The target was a YopX protein domain-containing protein from Paenibacillus.

Target sequence: MKIYINNIQRDVDEGYVIDFVSSYGVGVATYIGEKPAPNKECFVEVDIEGVLRWGEDIEKCSAKLYKIEKLGNLIWIYGTLESLDEDGYAILRIGESIVSLETSGQNFPIGSNIKVKSSNVKLYDVGY

Starting nanobody, numbered sequentially: QVKLEESGGGSVQTGGSLRLTCAASGRGSSFFNMGWFRQAPGKEREFVSGINKKGRISGYADSVKGRFTISRDNAKNTVDLQMNSLKPEDTAIYYCAALYRPPLATDPDDYKYWGQGTQVTVSS

All structures, and every gain or loss described, were computed rather than measured.

The first mutant, R56N, replaced a CDR2 arginine that formed salt bridges with target D85 and D87 and lay against Y89. It was predicted to be deleterious. No reliable pose emerged, plausibly because a short, neutral asparagine could not pair with the two carboxylates. The starting design remained the template, the best design so far.

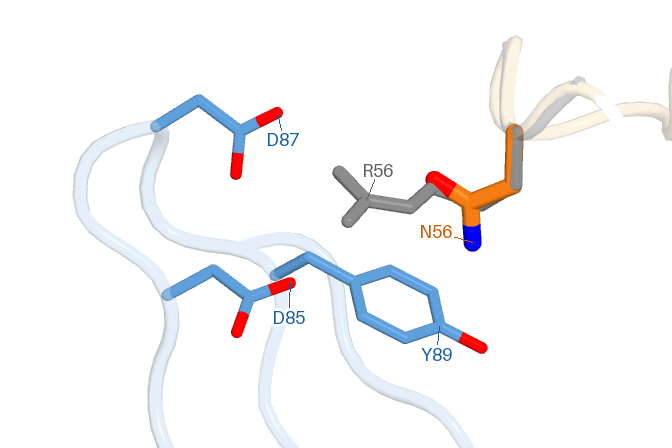
R56N overlaid on the earlier pose near target D85, D87 and Y89, with the old side chain gray, the new one orange and target residues blue. Here and below, any dashes link polar atoms that lie close in one sampled model; the discussion ignores those that don't recur across predictions.

G28E/F32G/P102A/D110G altered CDR1 and CDR3. Binder G28 had grazed target D13 and E14, F32 had rested on D47 and Y124, P102 had lain against E45, and D110 had no stable partner. By the model, this mutant was less likely to bind, and its placement was uncertain. Lost aromatic packing or a new carboxylate beside acidic residues could have been responsible.

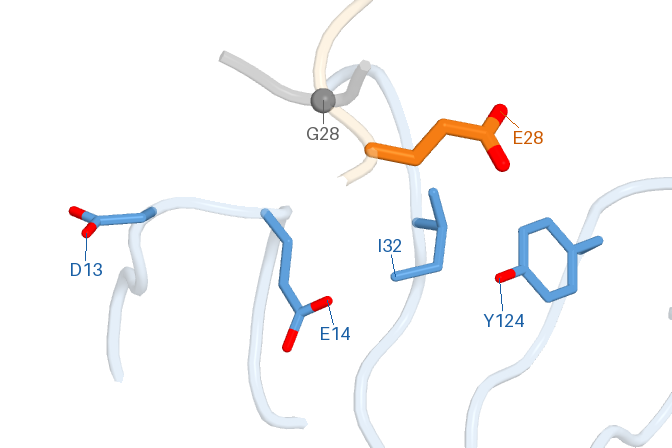
G28E with target D13, E14, I32 and Y124.

L99T/Y100R/R101S/P102V rewrote a stretch of CDR3. Binder L99 had no lasting contact, Y100 had packed against target I32, G33 and Y124, R101 had hydrogen-bonded to Y128 and the V126 backbone, and P102 had touched E45. The combination was predicted to be beneficial and became the template. R100 kept the tyrosine's partners and added target D125, S101 made only glancing contact, and V102 formed a backbone hydrogen bond with E45. Binder K53 also gained a salt bridge to target E14. Replacing proline frees a backbone NH, which may have contributed, although no change was isolated.

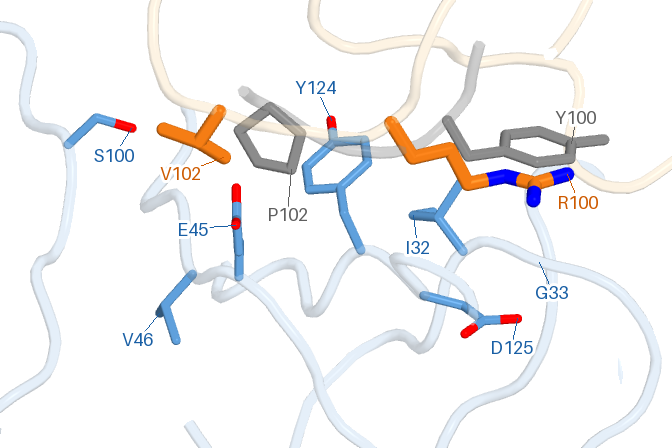
Y100R and P102V with target I32, G33, E45, Y124 and D125.

R100Y/S101R/V102P/A105V restored three original residues and altered A105, which had no consistent contact. In the template, R100 lay along target I32, G33, Y124 and D125, S101 brushed E45 and V126, and V102 bonded to E45. These changes were expected to hurt. The model found no dependable pose, perhaps partly because proline cannot donate a backbone hydrogen bond.

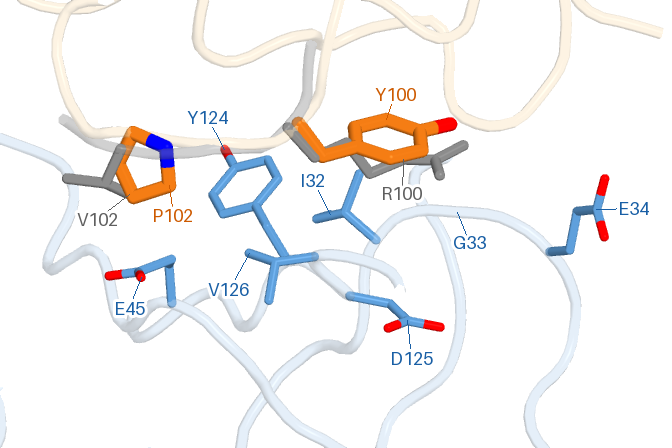
R100Y and V102P with target I32, E45, Y124 and D125.

N52R lengthened a CDR2 residue that had only skimmed target Y89. The prediction was strongly deleterious, with no trustworthy pose. Although the target was acidic, there may have been no room for arginine here.

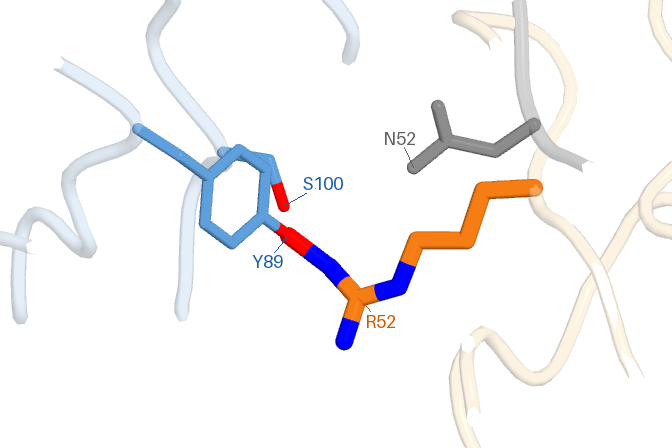
N52R with target Y89 and S100.

P103R replaced a CDR3 proline in slight contact with target E45. This change was expected to help and was carried forward. The arginine formed a salt bridge with E45 and binder S101 gained a hydrogen bond to it, although binder K54 lost its packing against target L101. Fuller pairing of the E45 carboxylate probably explained the gain.

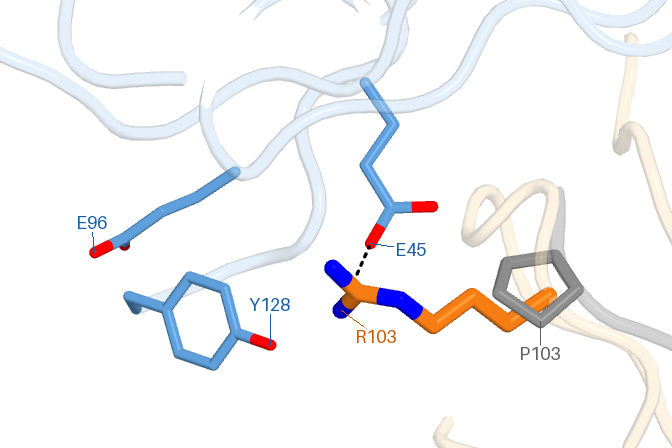
P103R with target E45, E96 and Y128.

R100I removed an arginine that spanned target I32, G33, Y124 and D125 and now also hydrogen-bonded to the D125 backbone. The mutant was far less likely to bind, by the model. Isoleucine touched target Y124, D125 and V126 but lost I32, G33 and the hydrogen bond. Elsewhere, the bonds from binder K53 to E14 and S101 to E45 disappeared, and binder R103 approached the like charge of target R93. A short, branched side chain apparently could not hold the loop in the same position.

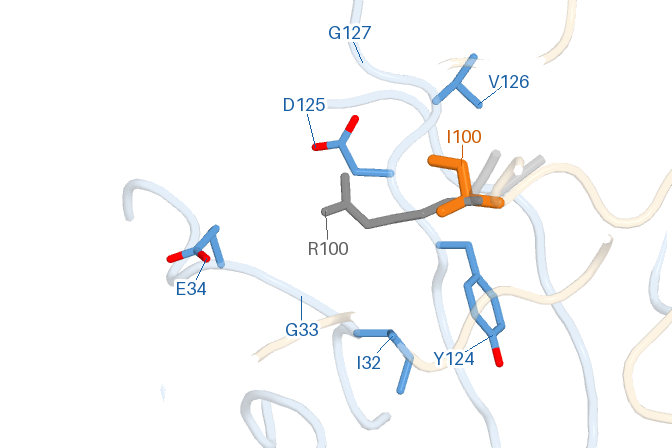
R100I with target I32, G33, Y124, D125 and V126.

In G28H/S30W/F32N/V102F, binder G28 and S30 had lightly touched the target around E14 and I32, F32 had packed against D47 and Y124, and V102 had bonded to E45. The set was predicted to be very harmful and could not be placed with confidence. Three larger side chains may have crowded the interface while the F32 packing was lost, but their effects were inseparable.

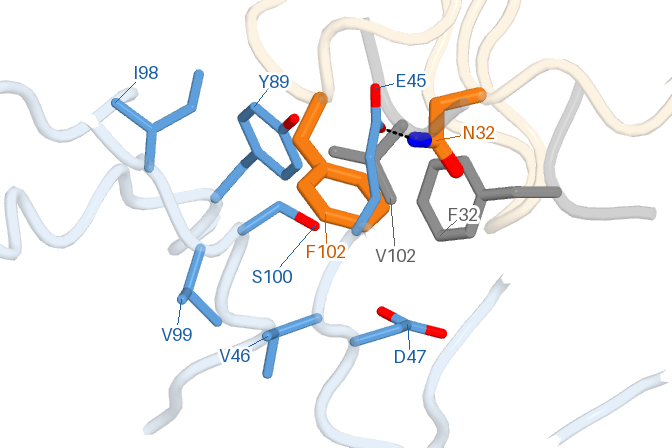
V102F and F32N with target E45, D47, Y89 and I98.

R56K exchanged the arginine that bridged target D85 and D87 and rested on Y89. It was predicted to be strongly beneficial and joined the template. Lysine retained both salt bridges without the Y89 contact, and binder K54 regained target L101. A slimmer cation may have let CDR2 settle better, though the contacts hardly explained so large an effect.

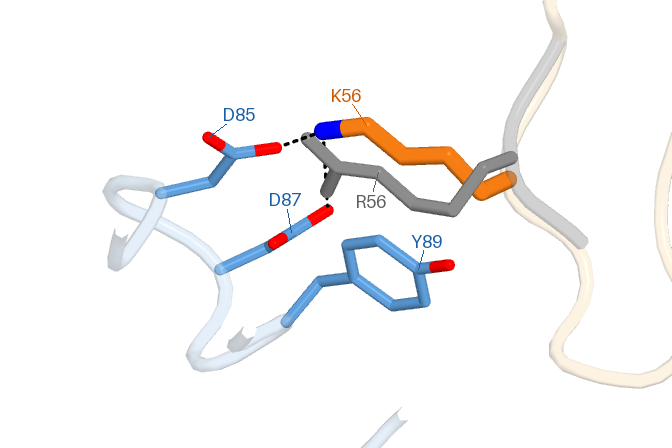
R56K with target D85, D87 and Y89.

K56R/R100Y/S101R/R103L altered binder residues bonded to target D85 and D87 (K56), the D125 backbone (R100) and E45 (S101 and R103). By the model, binding became less likely. R56 again touched Y89, and R101 took over the E45 salt bridge, while L103 kept a backbone bond to E45 and packing against I98. Y100 lacked the D125 hydrogen bond. Moving the charge to position 101 apparently did not offset the combined costs.

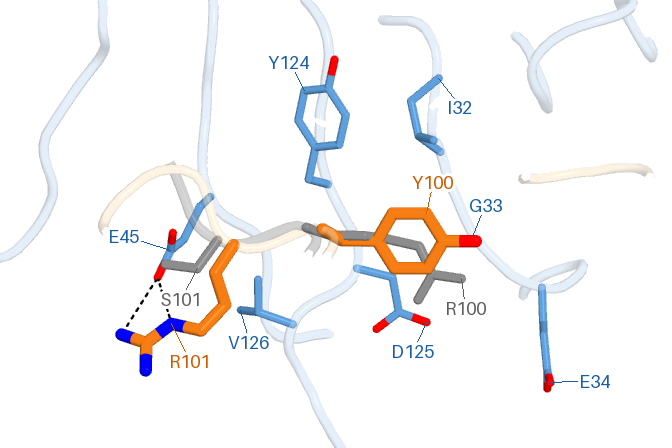
R100Y and S101R with target I32, E45, Y124, D125 and V126.

R100Y was then made alone, replacing the arginine that lay along target I32, G33, Y124 and D125. It was expected to hurt. Tyrosine preserved all that packing but not the hydrogen bond to the D125 backbone, suggesting that this bond, or the positive charge, mattered beyond shape alone.

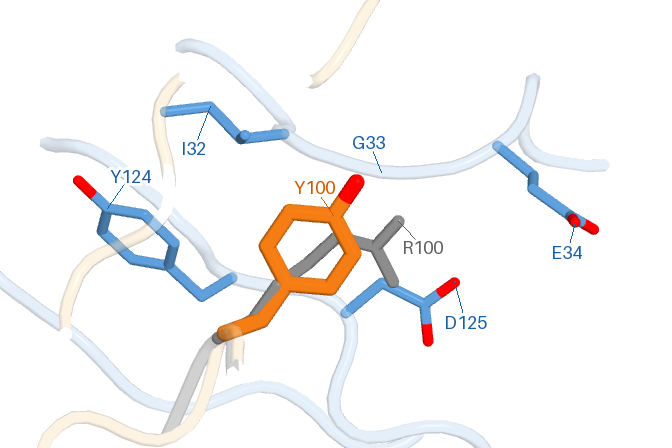
R100Y with target I32, G33, Y124 and D125.

S101N replaced the serine hydrogen-bonded to target E45. The change was predicted to be highly deleterious. Asparagine merely brushed E45 and V126, and binder K53 lost its salt bridge to target E14. The small hydroxyl probably met E45 in a geometry that the amide could not reproduce.

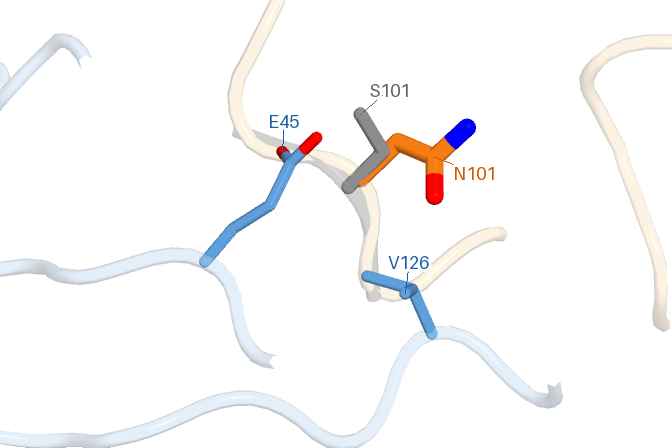
S101N with target E45 and V126.

R27I/S30M/R100S/K112E included binder R27, which had hydrogen-bonded to target Y16 and the backbones of V12 and G15, and R100, which had bonded to D125. S30 had grazed E14, I32 and Y124, and K112 had grazed V126 and G127. This mutant was expected to hurt considerably. I27 and E112 made no stable contact, M30 brushed Y124, and S100 of the binder packed only against V126. The pose shifted, with R103 pairing with target E82 and S101 losing E45. Removing three positive charges against an acidic surface was a plausible cause.

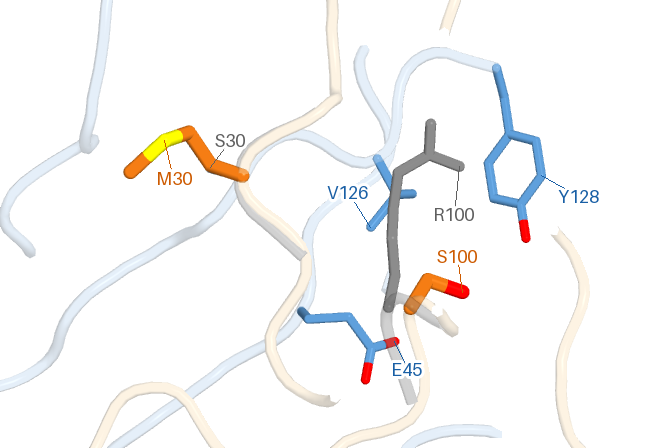
R100S and S30M near target E45, V126 and Y128, with the old binder overlaid on the new pose.

S30M by itself enlarged the CDR1 serine that lightly touched target E14, I32 and Y124. It was predicted to be harmful. Methionine made the same faint contacts, which left the decline unexplained.

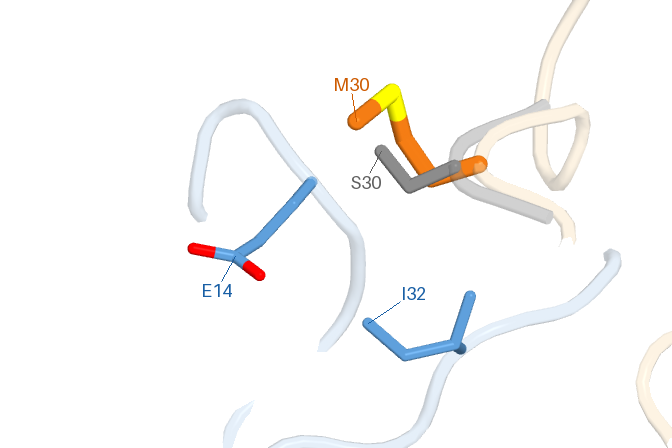
S30M with target E14 and I32.

F31L replaced a CDR1 phenylalanine with only marginal contact to target Y124. The model rated it much less likely to bind and gave no reliable pose. So small a contact could not account for this, and the ring may instead have supported the loop's shape.

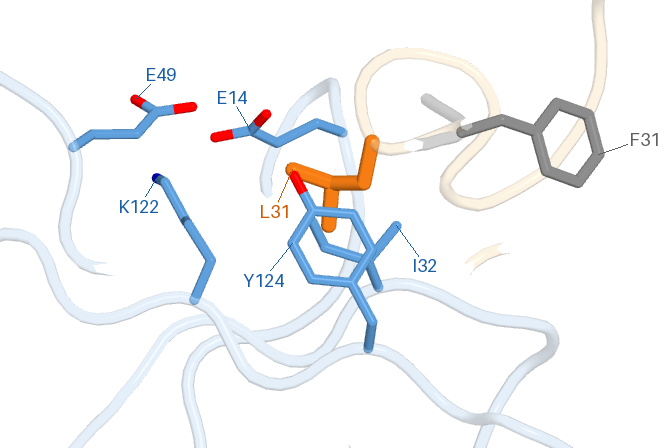
F31L overlaid on the earlier pose near target E14, I32, E49 and Y124.

R103K exchanged the arginine that formed a salt bridge with target E45 and packed against I98. The change was predicted to be deleterious. Lysine kept I98 but lost the bridge, so the reach and geometry of the guanidinium group seemed to matter as well as its charge.

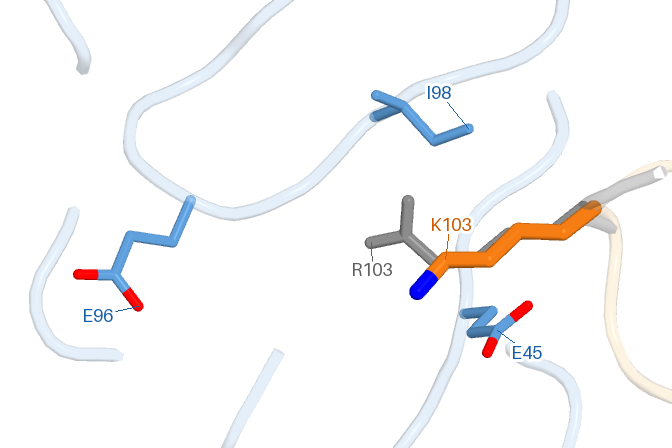
R103K with target E45, E96 and I98.

K56R/R100Y/S101R/V102I altered binder residues engaging target D85 and D87 (K56), D125 (R100), E45 (S101 and V102) and I98 (V102). It was predicted to be markedly harmful. R56 kept its bridges, R101 gained bonds to E45 and Y128, and I102 traded I98 for V46 and D47. However, Y100 lacked the D125 hydrogen bond, and binder K54 lost target L101. Arginine at 56 and tyrosine at 100 had each been less favorable in single comparisons and probably contributed.

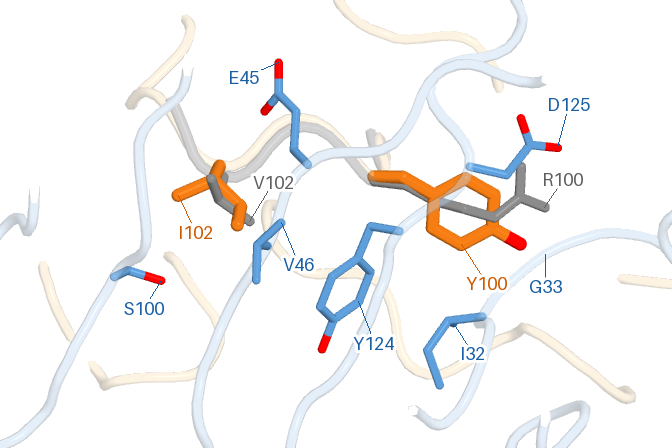
R100Y and V102I with target I32, E45, V46, Y124 and D125.

The best design overall carried R56K/L99T/Y100R/R101S/P102V/P103R. It had a confidently modelled interface and was predicted to be far more likely to bind than the starting nanobody.

Final sequence: QVKLEESGGGSVQTGGSLRLTCAASGRGSSFFNMGWFRQAPGKEREFVSGINKKGKISGYADSVKGRFTISRDNAKNTVDLQMNSLKPEDTAIYYCAATRSVRLATDPDDYKYWGQGTQVTVSS

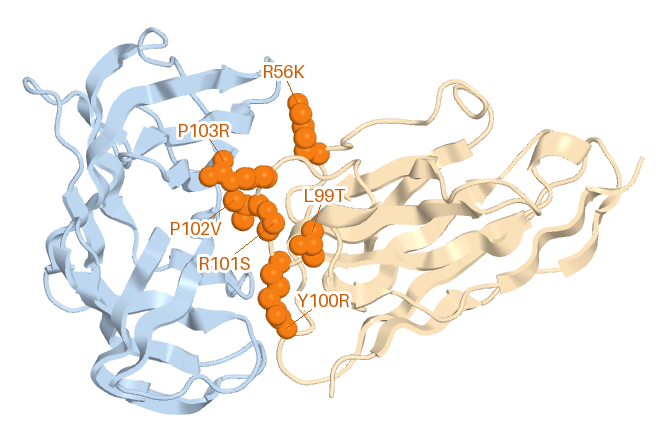
The final complex, with the target pale blue, the binder pale orange and side chains differing from the start as orange spheres.

The predictions favored precisely placed cations against this acidic surface. In CDR2, binder K53 paired with target E14 and E49, and K54 with D47, although neither was varied. Position 56 suited lysine best against D85 and D87. In CDR3, the preferred residues were arginine at 100, for packing and the D125 backbone bond, and serine at 101, valine at 102 and arginine at 103, all converging on target E45. In CDR1, the predictions favored keeping F31, along with R27 against target V12, G15 and Y16 and F32 against D47 and Y124, though the latter two were changed only in combinations. They disfavored larger side chains at binder positions 30 and 52, asparagine at 56 or 101, and uncharged residues at 100. Lysine and arginine were not interchangeable, since position 56 favored the former and position 103 the latter.